# Reshaping a nanobody interface against LpqH

A lone tyrosine sits in a loop of the site considered here on LpqH, a lipoprotein from Mycobacteriaceae. It offers a binder both a ring to lean on and a hydroxyl to hydrogen-bond with. The binder is a nanobody, and residues are numbered sequentially along each chain, not by an antibody scheme. All structures and binding outcomes are computed predictions, not measurements.

Target sequence: MITTTPASAAPAPPGQSSGTPTETQAVAGGARLTIDGKSEDFKGQLSCTTSAETTNIVISQPTATIAIAMSQDASNVQSVGIGRVDGVSLSFQEHAAGVEAKATKDGNNYEIKGTAIGYDKDNPDKQITESFEIQVTCP

Starting nanobody: QVQLQESGGGLVQPGGSLRLSCAASGSISGDYLLGWYRQPPGKQREWVATIDFFGDTVYADSVKGRFAISRDNAKNTVYLQMNDLKPEDTAVYYCNARRGTASSWGQGTQVTVSS

Predicted complex (target, then binder):
């Protein structure tokens, strides 16, 4: 379960910057999410924030989230979090063993592809590895 | 690669409580999948609880409602609060941190629940 209770601060997306990003309001939006070849539309509240160092993209549903941190120009993917999507939580971290990710940027259109490691909530003691692709357009 | 050290184990009566701590030698900010495992006497290590990248928690059925996992990223520490302890909770408890394919384990701390 993505923590939505007031008793817990939401964990920062992997690689969350401590700098002072430009504030943007979350808007209705979405991403095309593919996990292990299975595609779906992930609709929710979209927030795209660019600072001098990073671009952060978050798409939030009540119980699920996609969070992406990358260099400001998208040349380097720092982290990708896919939380509780169809019972699966996955993470990519820059420099972590056994995973990789790349991004491309065309205007406000982003495509992030790679592999991520995590778990299925129905079998949480077993590590899983999945390929992922996220296509998202920032307003 | 982080190094992990558990503490807080001990002898406790049934129905009692203990809080285990797991100190990490480096940052375990929100990019680690953190968990507690236990190895009962003469048995294989079994999973107890996980706290994930977003702070979500999941528990083994045998401890659900009695145990709570938490993390304090500022202190680089993971906790396991164990309430209403039972003799079957007797085990060596291990902290685990995973990042990518890399996995780190602590040396374990003994919990003994005995009347």
């Amino acid at each position: 379960m993505i923590t939505t209770t007031p008793a817990s601060a939401a964990p920062a997306p992997p690689g969350q910057s401590s700098g002072t990003p430009t504030e943007t309001q979350a808007v209705a939006g979405g991403a095309r999410l593919t996990i292990d070849g299975k595609s779906e539309d992930f609709k929710g509240q979209l927030s795209c924030t660019t600072s001098a160092e990073t671009t952060n993209i978050v798409i939030s549903q009540p119980t699920a989230t996609i969070a992406i941190a990358m260099s400001q120009d998208a040349s380097n993917v720092q982290s990708v979090g896919i939380g509780r999507v169809d019972g699966v939580s996955l993470s990519f971290q820059e420099h972590a063993a056994g995973v990789e990710a790349k991004a491309t940027k065309d205007g406000n259109n982003y495509e992030i592809k790679g592999t991520a490691i995590g778990y299925d909530k129905d079998n949480p003691d077993k590590q899983i590895t999945e390929s992922f692709e996220i296509q998202v357009t920032c307003p | 690669q982080v190094q992990l050290q558990e503490s807080g184990g001990g002898l406790v009566q049934p129905g009692g409580s203990l809080r285990l701590s797991c100190a990490a030698s480096g940052s375990i900010s929100g990019d680690y999948l953190l968990g507690w495992y236990r190895q009962p006497p003469g048995k294989q290590r079994e999973w107890v609880a996980t706290i994930d990248f977003f702070g979500d928690t999941v528990y083994a059925d045998s401890v659900k409602g009695r145990f709570a996992i938490s993390r304090d990223n500022a202190k680089n520490t993971v906790y396991l609060q164990m309430n209403d302890l039972k003799p079957e909770d007797t085990a060596v408890y291990y902290c685990n941190a995973r990042r990518g394919t890399a996995s780190s384990w602590g040396q374990g701390t003994q919990v003994t629940v005995s009347s």

The tyrosine is target Y119, initially met by binder L33 and D52. The nanobody's CDR2 lies against the target's strands, CDR3 follows the target loop from E94 to G98, and framework W47 rests on target P124 and D125. Each candidate makes swaps in the reference, the best nanobody so far.

## 1. G55W and T57I

With G55W and T57I in CDR2, predicted binding is much weaker. Neither original residue holds a steady target contact, and the candidate cannot be placed reliably, so contacts do not explain the loss. The starting design remains the reference.

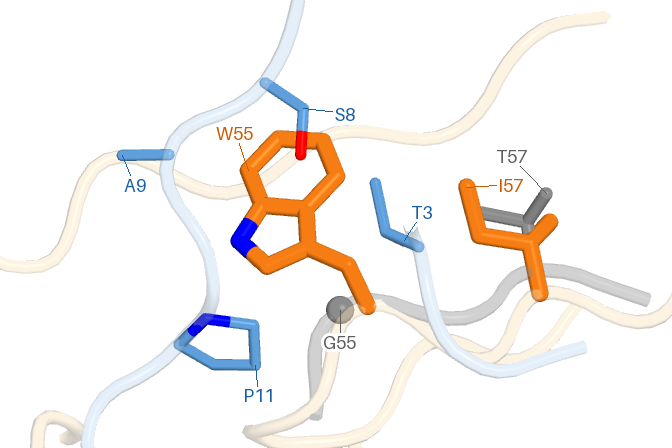
G55W and T57I are overlaid on the earlier pose near target T3, S8, A9 and P11, with old side chains gray, new ones orange and target residues blue. Dashes in these pictures mark polar contacts in a single prediction; the description keeps to bonds found in a majority of the models.

## 2. G55Y

G55Y alone is predicted to improve binding, and it enters the reference. Like the glycine, this CDR2 tyrosine has no lasting contact with the target, while binder T101 loses its packing against target G98 and I117. These contacts leave the gain unexplained.

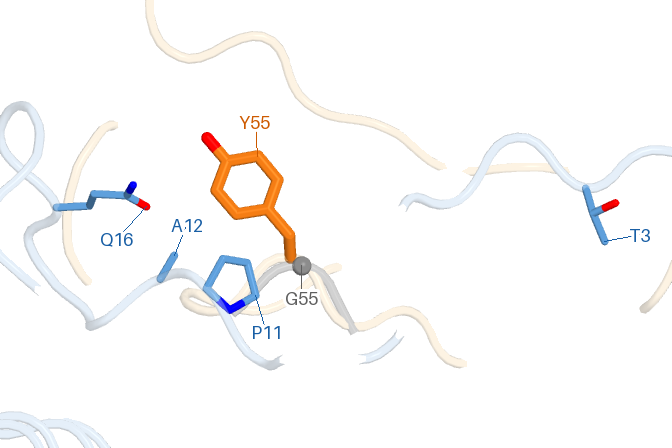
G55Y is shown with target T3, P11, A12 and Q16.

## 3. G30S and R99Q

Predicted affinity falls with G30S in CDR1 and R99Q in CDR3. Binder G30 only grazes the target, but R99 lies against target Q93 and A96 and hydrogen-bonds to the E94 backbone. The shorter glutamine may not reach that backbone, although the candidate's pose is too uncertain to tell.

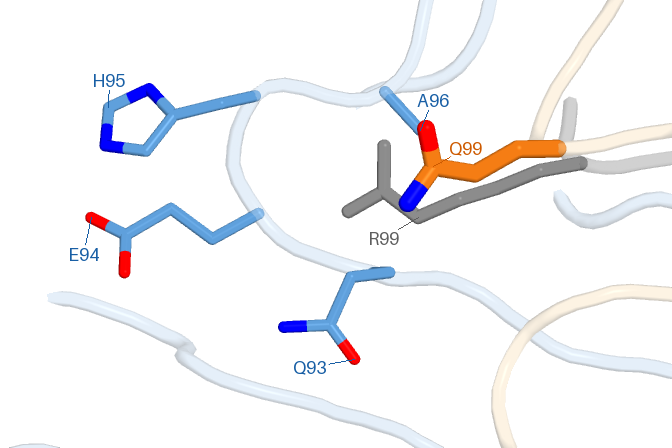
R99Q appears beside target Q93, E94, H95 and A96.

## 4. D31L and R99W

Pairing D31L in CDR1 with R99W is inferior by the score. The leucine gives up aspartate's hydrogen bond to target S91 and instead rests against S91 and F92. The tryptophan keeps none of arginine's contacts, and CDR2 loses packing with target L90 and R84. Releasing the target's E94 loop is a plausible cost, but neither swap is isolated.

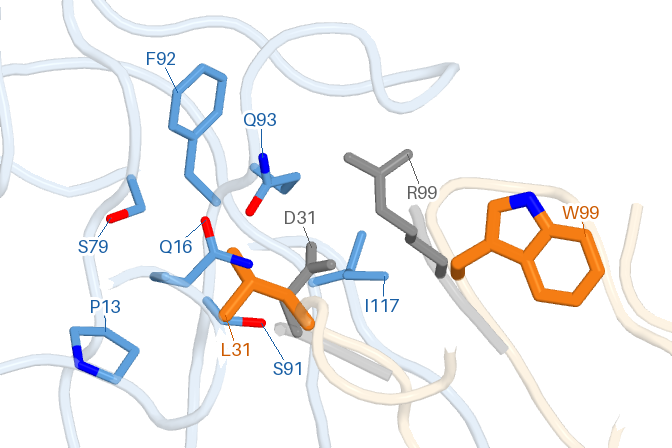
D31L and R99W are drawn with target S91, F92, Q93 and I117.

## 5. G30L and D56G

G30L with D56G sharply decreases predicted affinity, and no dependable pose emerges. In the reference, D56 in CDR2 forms a salt bridge with target R84. Glycine cannot supply that charge, and leucine at binder position 30 may also strain a loop that accommodates glycine.

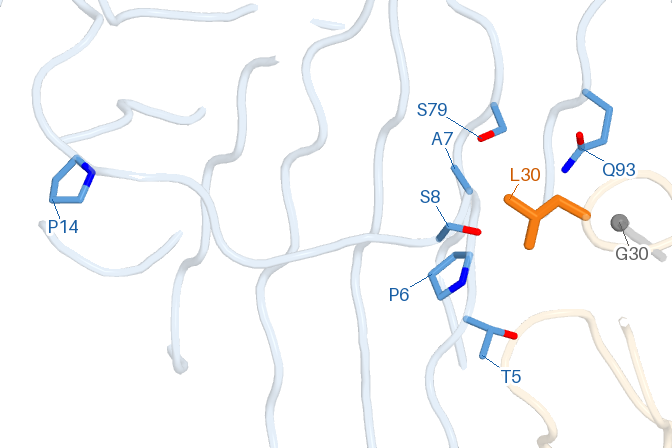
G30L is shown near target P14, S79 and Q93.

## 6. D52N and F53W

The CDR2 swaps D52N and F53W are predicted to impair binding severely. Binder D52 hydrogen-bonds to target Y119, while F53 covers target S89, L90 and S91. Removing the charge could weaken that bond, and the larger ring could crowd the strand, but there is no reliable pose to check either idea.

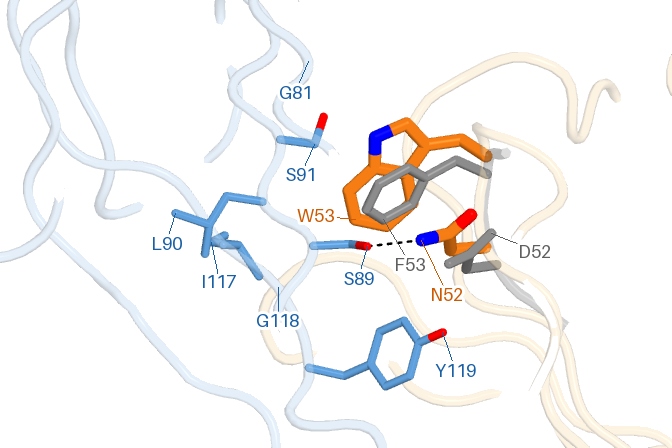
D52N and F53W appear with target S89, L90, S91 and Y119.

## 7. D56W and R98S

Predicted binding is weaker with D56W and R98S. Binder R98, in CDR3, only brushes the target loop from P124 to Q127, whereas replacing D56 again removes the charge paired with target R84. That is a likely cost, though the candidate's placement is uncertain.

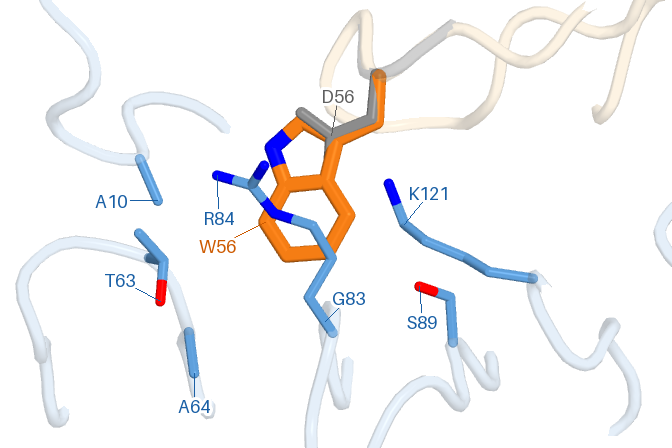
D56W is overlaid on the earlier pose near target G83, R84, S89 and K121.

## 8. R98G

On its own, R98G lowers predicted affinity. The glycine has no steady target contact. Binder T50 gains packing with target Y119 and the G100 backbone bonds to target Q127, but R99 leaves target Q93. Arginine may help shape CDR3, so even a light contact can belong to a useful residue.

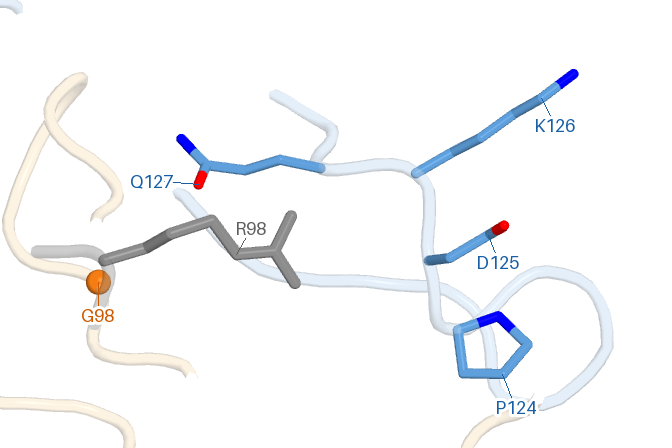
R98G is drawn beside target P124, D125, K126 and Q127.

## 9. F53L

F53L makes predicted binding far weaker and leaves no trustworthy pose. The phenylalanine spans target S89, L90 and S91. Leucine is also hydrophobic, so the loss suggests that reach or shape matters here: a shorter, branched side chain may fit this strand poorly.

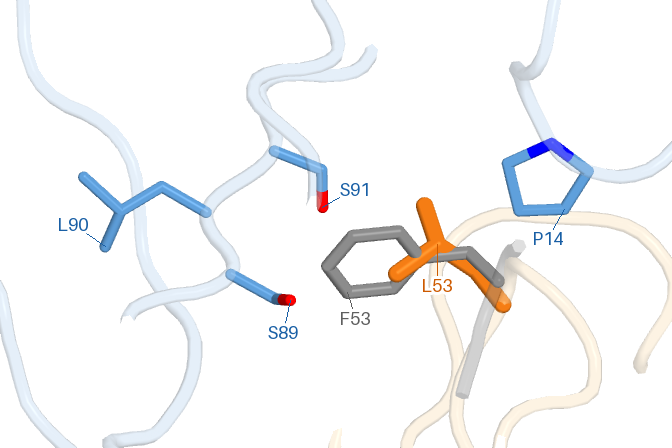
F53L is shown with target S89, L90 and S91.

## 10. D31L and L33S

Predicted affinity rises with D31L and L33S in CDR1, and both join Y55 in the reference. Binder L31 trades a hydrogen bond to target S91 for packing, and its backbone bonds to target Q93. The small S33 hardly reaches target Y119, where leucine used to rest, and binder D52 loses its bond to that tyrosine.

In exchange, binder T50 meets target Y119 and framework Y37 meets target D125. Less bulk may let the surfaces settle differently, but the gain belongs to the pair.

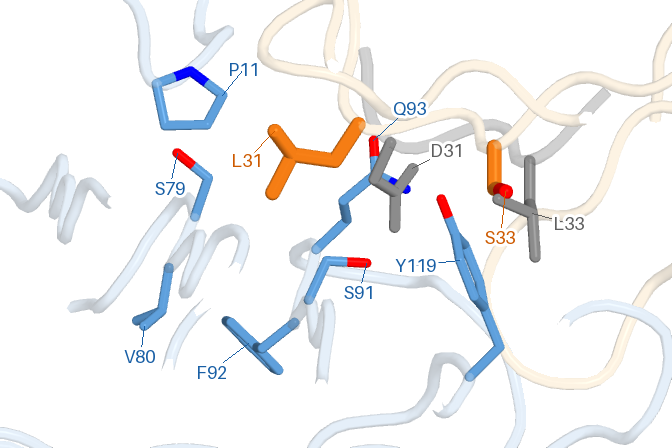
D31L and L33S appear with target S91, F92, Q93 and Y119.

## 11. S29I and V58Q

The candidate with S29I and V58Q is far inferior by the score. Binder S29 in CDR1 has no stable contact, while V58 in CDR2 sits against target K121 and P124. Polar glutamine may suit the proline ring and lysine's carbon chain less well than valine, though no reliable pose confirms this.

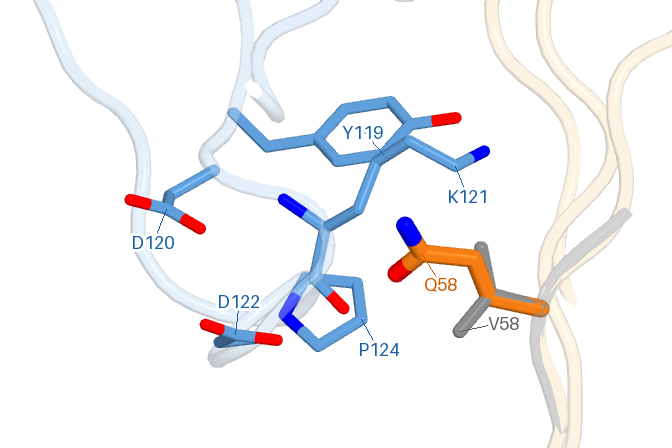
V58Q is overlaid on the earlier pose beside target Y119, K121 and P124.

## 12. T50I and F53M

With T50I and F53M in CDR2, predicted affinity increases greatly, and both swaps are carried forward. Isoleucine keeps threonine's contact with target Y119 and adds P124, plausibly because a wholly nonpolar side chain suits these rings. Methionine retains target G81 but gives up L90 and S91, while binder Y32 now lies against S91. Neither swap is tested alone, so their shares of the gain are unknown.

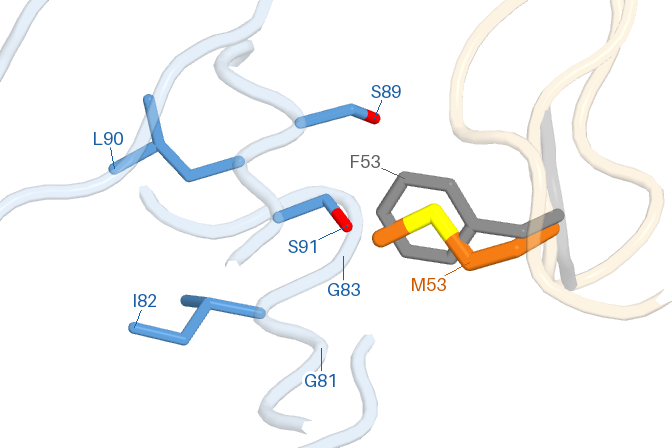
F53M is drawn with target G81, L90 and S91.

## 13. G30N and D52N

Predicted affinity falls steeply with G30N and D52N, and the pose is unresolved. Binder G30 only skims target S91 and Q93, while D52 now hydrogen-bonds to target S89. Both candidates containing D52N fare badly, suggesting that the carboxylate matters, although each carries another swap.

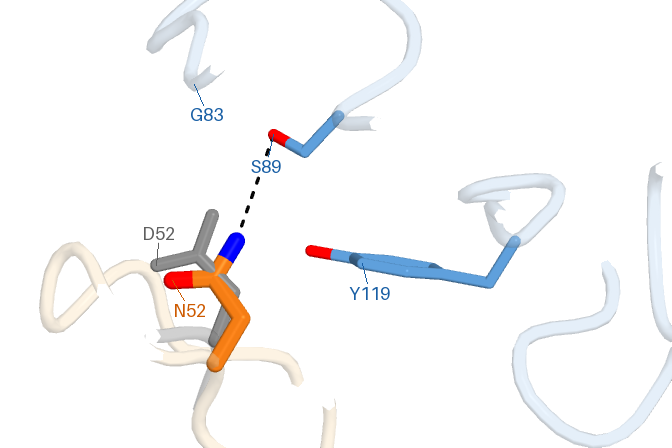
D52N appears near target G83, S89 and Y119.

## 14. R99K and T101M

R99K and T101M in CDR3 are predicted to impair binding greatly. Lysine touches target Q93 and A96 but lacks arginine's bond to the E94 backbone. Methionine preserves the backbone bond to target A97 and adds packing with A97, G98 and I117. Binder D56 also loses a salt bridge to target K121. The extra packing apparently cannot repay the lost polar contacts.

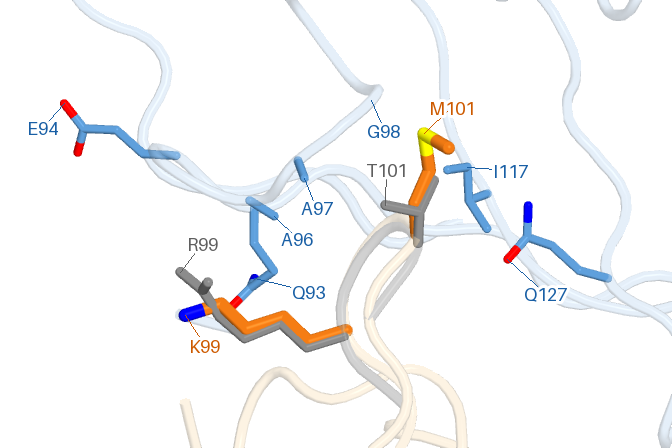
R99K and T101M are shown with target Q93, E94, A96, A97 and I117.

## 15. L31R and R98T

Predicted binding is much weaker after L31R and R98T, with no convincing pose. In the current reference, L31 has only a faint contact with target Q93, but R98 hydrogen-bonds to the backbone of target P124 and D125. Threonine is probably too short to do the same, and the new charge at binder position 31 may add to the cost.

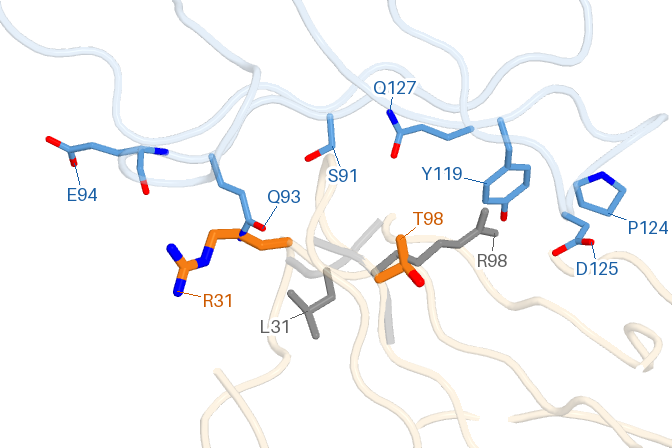
L31R and R98T are overlaid on the earlier pose with target Q93, P124 and D125.

## 16. Y32I

Y32I in CDR1 causes a large decrease in predicted affinity. Isoleucine still meets target S91, I117 and G118 but misses Y119. Binder Y37 and R98 lose their bonds to target D125, and D56 its bridge to target K121, despite new packing by binder D52 and M53. The aromatic ring may steady the wider interface.

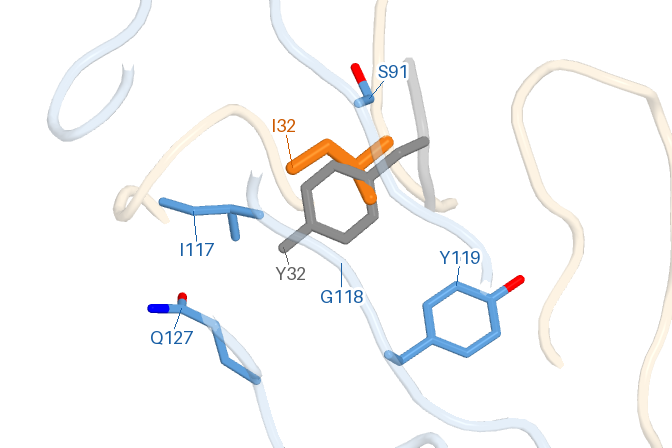
Y32I is drawn with target S91, I117, G118 and Y119.

## 17. S33L and R99W

Combining S33L with R99W is far inferior by the score, so the reference stands. Leucine contacts target Y119, as serine now does, and tryptophan meets target Q93 and A96 without bonding to E94. The pose shifts: binder D52 and T101 gain hydrogen bonds, but Y32 leaves target I117, G118 and Y119. Added bulk at either position may displace it.

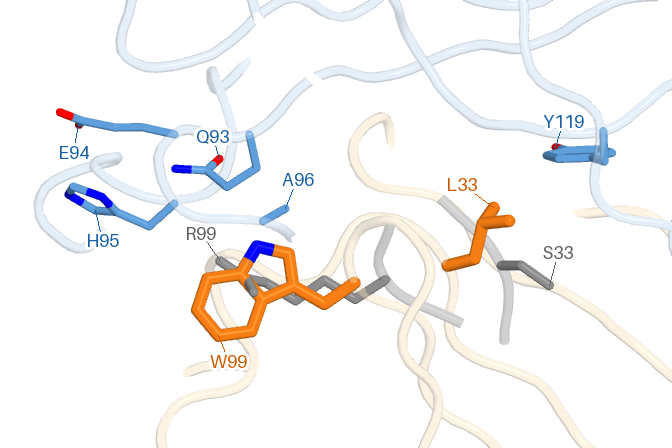
S33L and R99W appear with target Q93, E94, A96 and Y119.

## What the target favors

Candidate 12 is the best overall, carrying D31L, L33S, T50I, F53M and G55Y. Its predicted binding is far stronger than the starting design's, and its interface is modelled with confidence.

Final nanobody: QVQLQESGGGLVQPGGSLRLSCAASGSISGLYSLGWYRQPPGKQREWVAIIDMFYDTVYADSVKGRFAISRDNAKNTVYLQMNDLKPEDTAVYYCNARRGTASSWGQGTQVTVSS

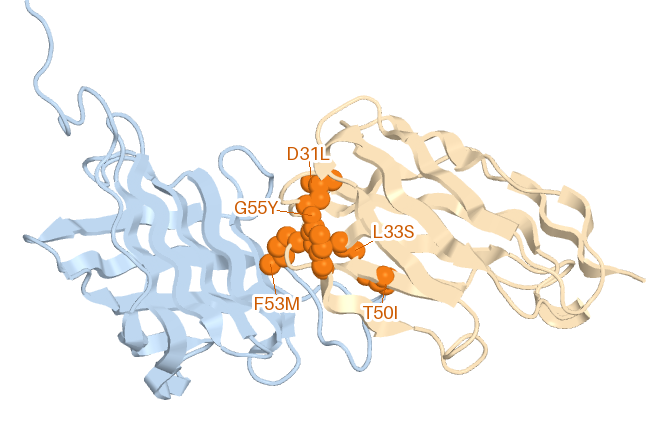
The final complex shows the target in pale blue and the binder in pale orange, with side chains that differ from the start as orange spheres.

Around target Y119 and P124, the predictions favor an aromatic ring at binder position 32, a small residue at 33, and nonpolar side chains at 50 and 58, beside framework W47. Binder M53 and F54 cover the strand around target G81. L31, S33, I50 and M53 are supported only as pairs, Y55 helps for no evident reason, and Y37, W47 and F54 are never varied.

The predictions also favor keeping the polar anchors: binder aspartate 52 for target S89, aspartate 56 for target R84 and K121, and arginines 98 and 99 for the target's loop backbones. They argue against replacing those charged residues, against leucine at 53 or isoleucine at 32, and, less certainly, against trading polar contacts for bulk.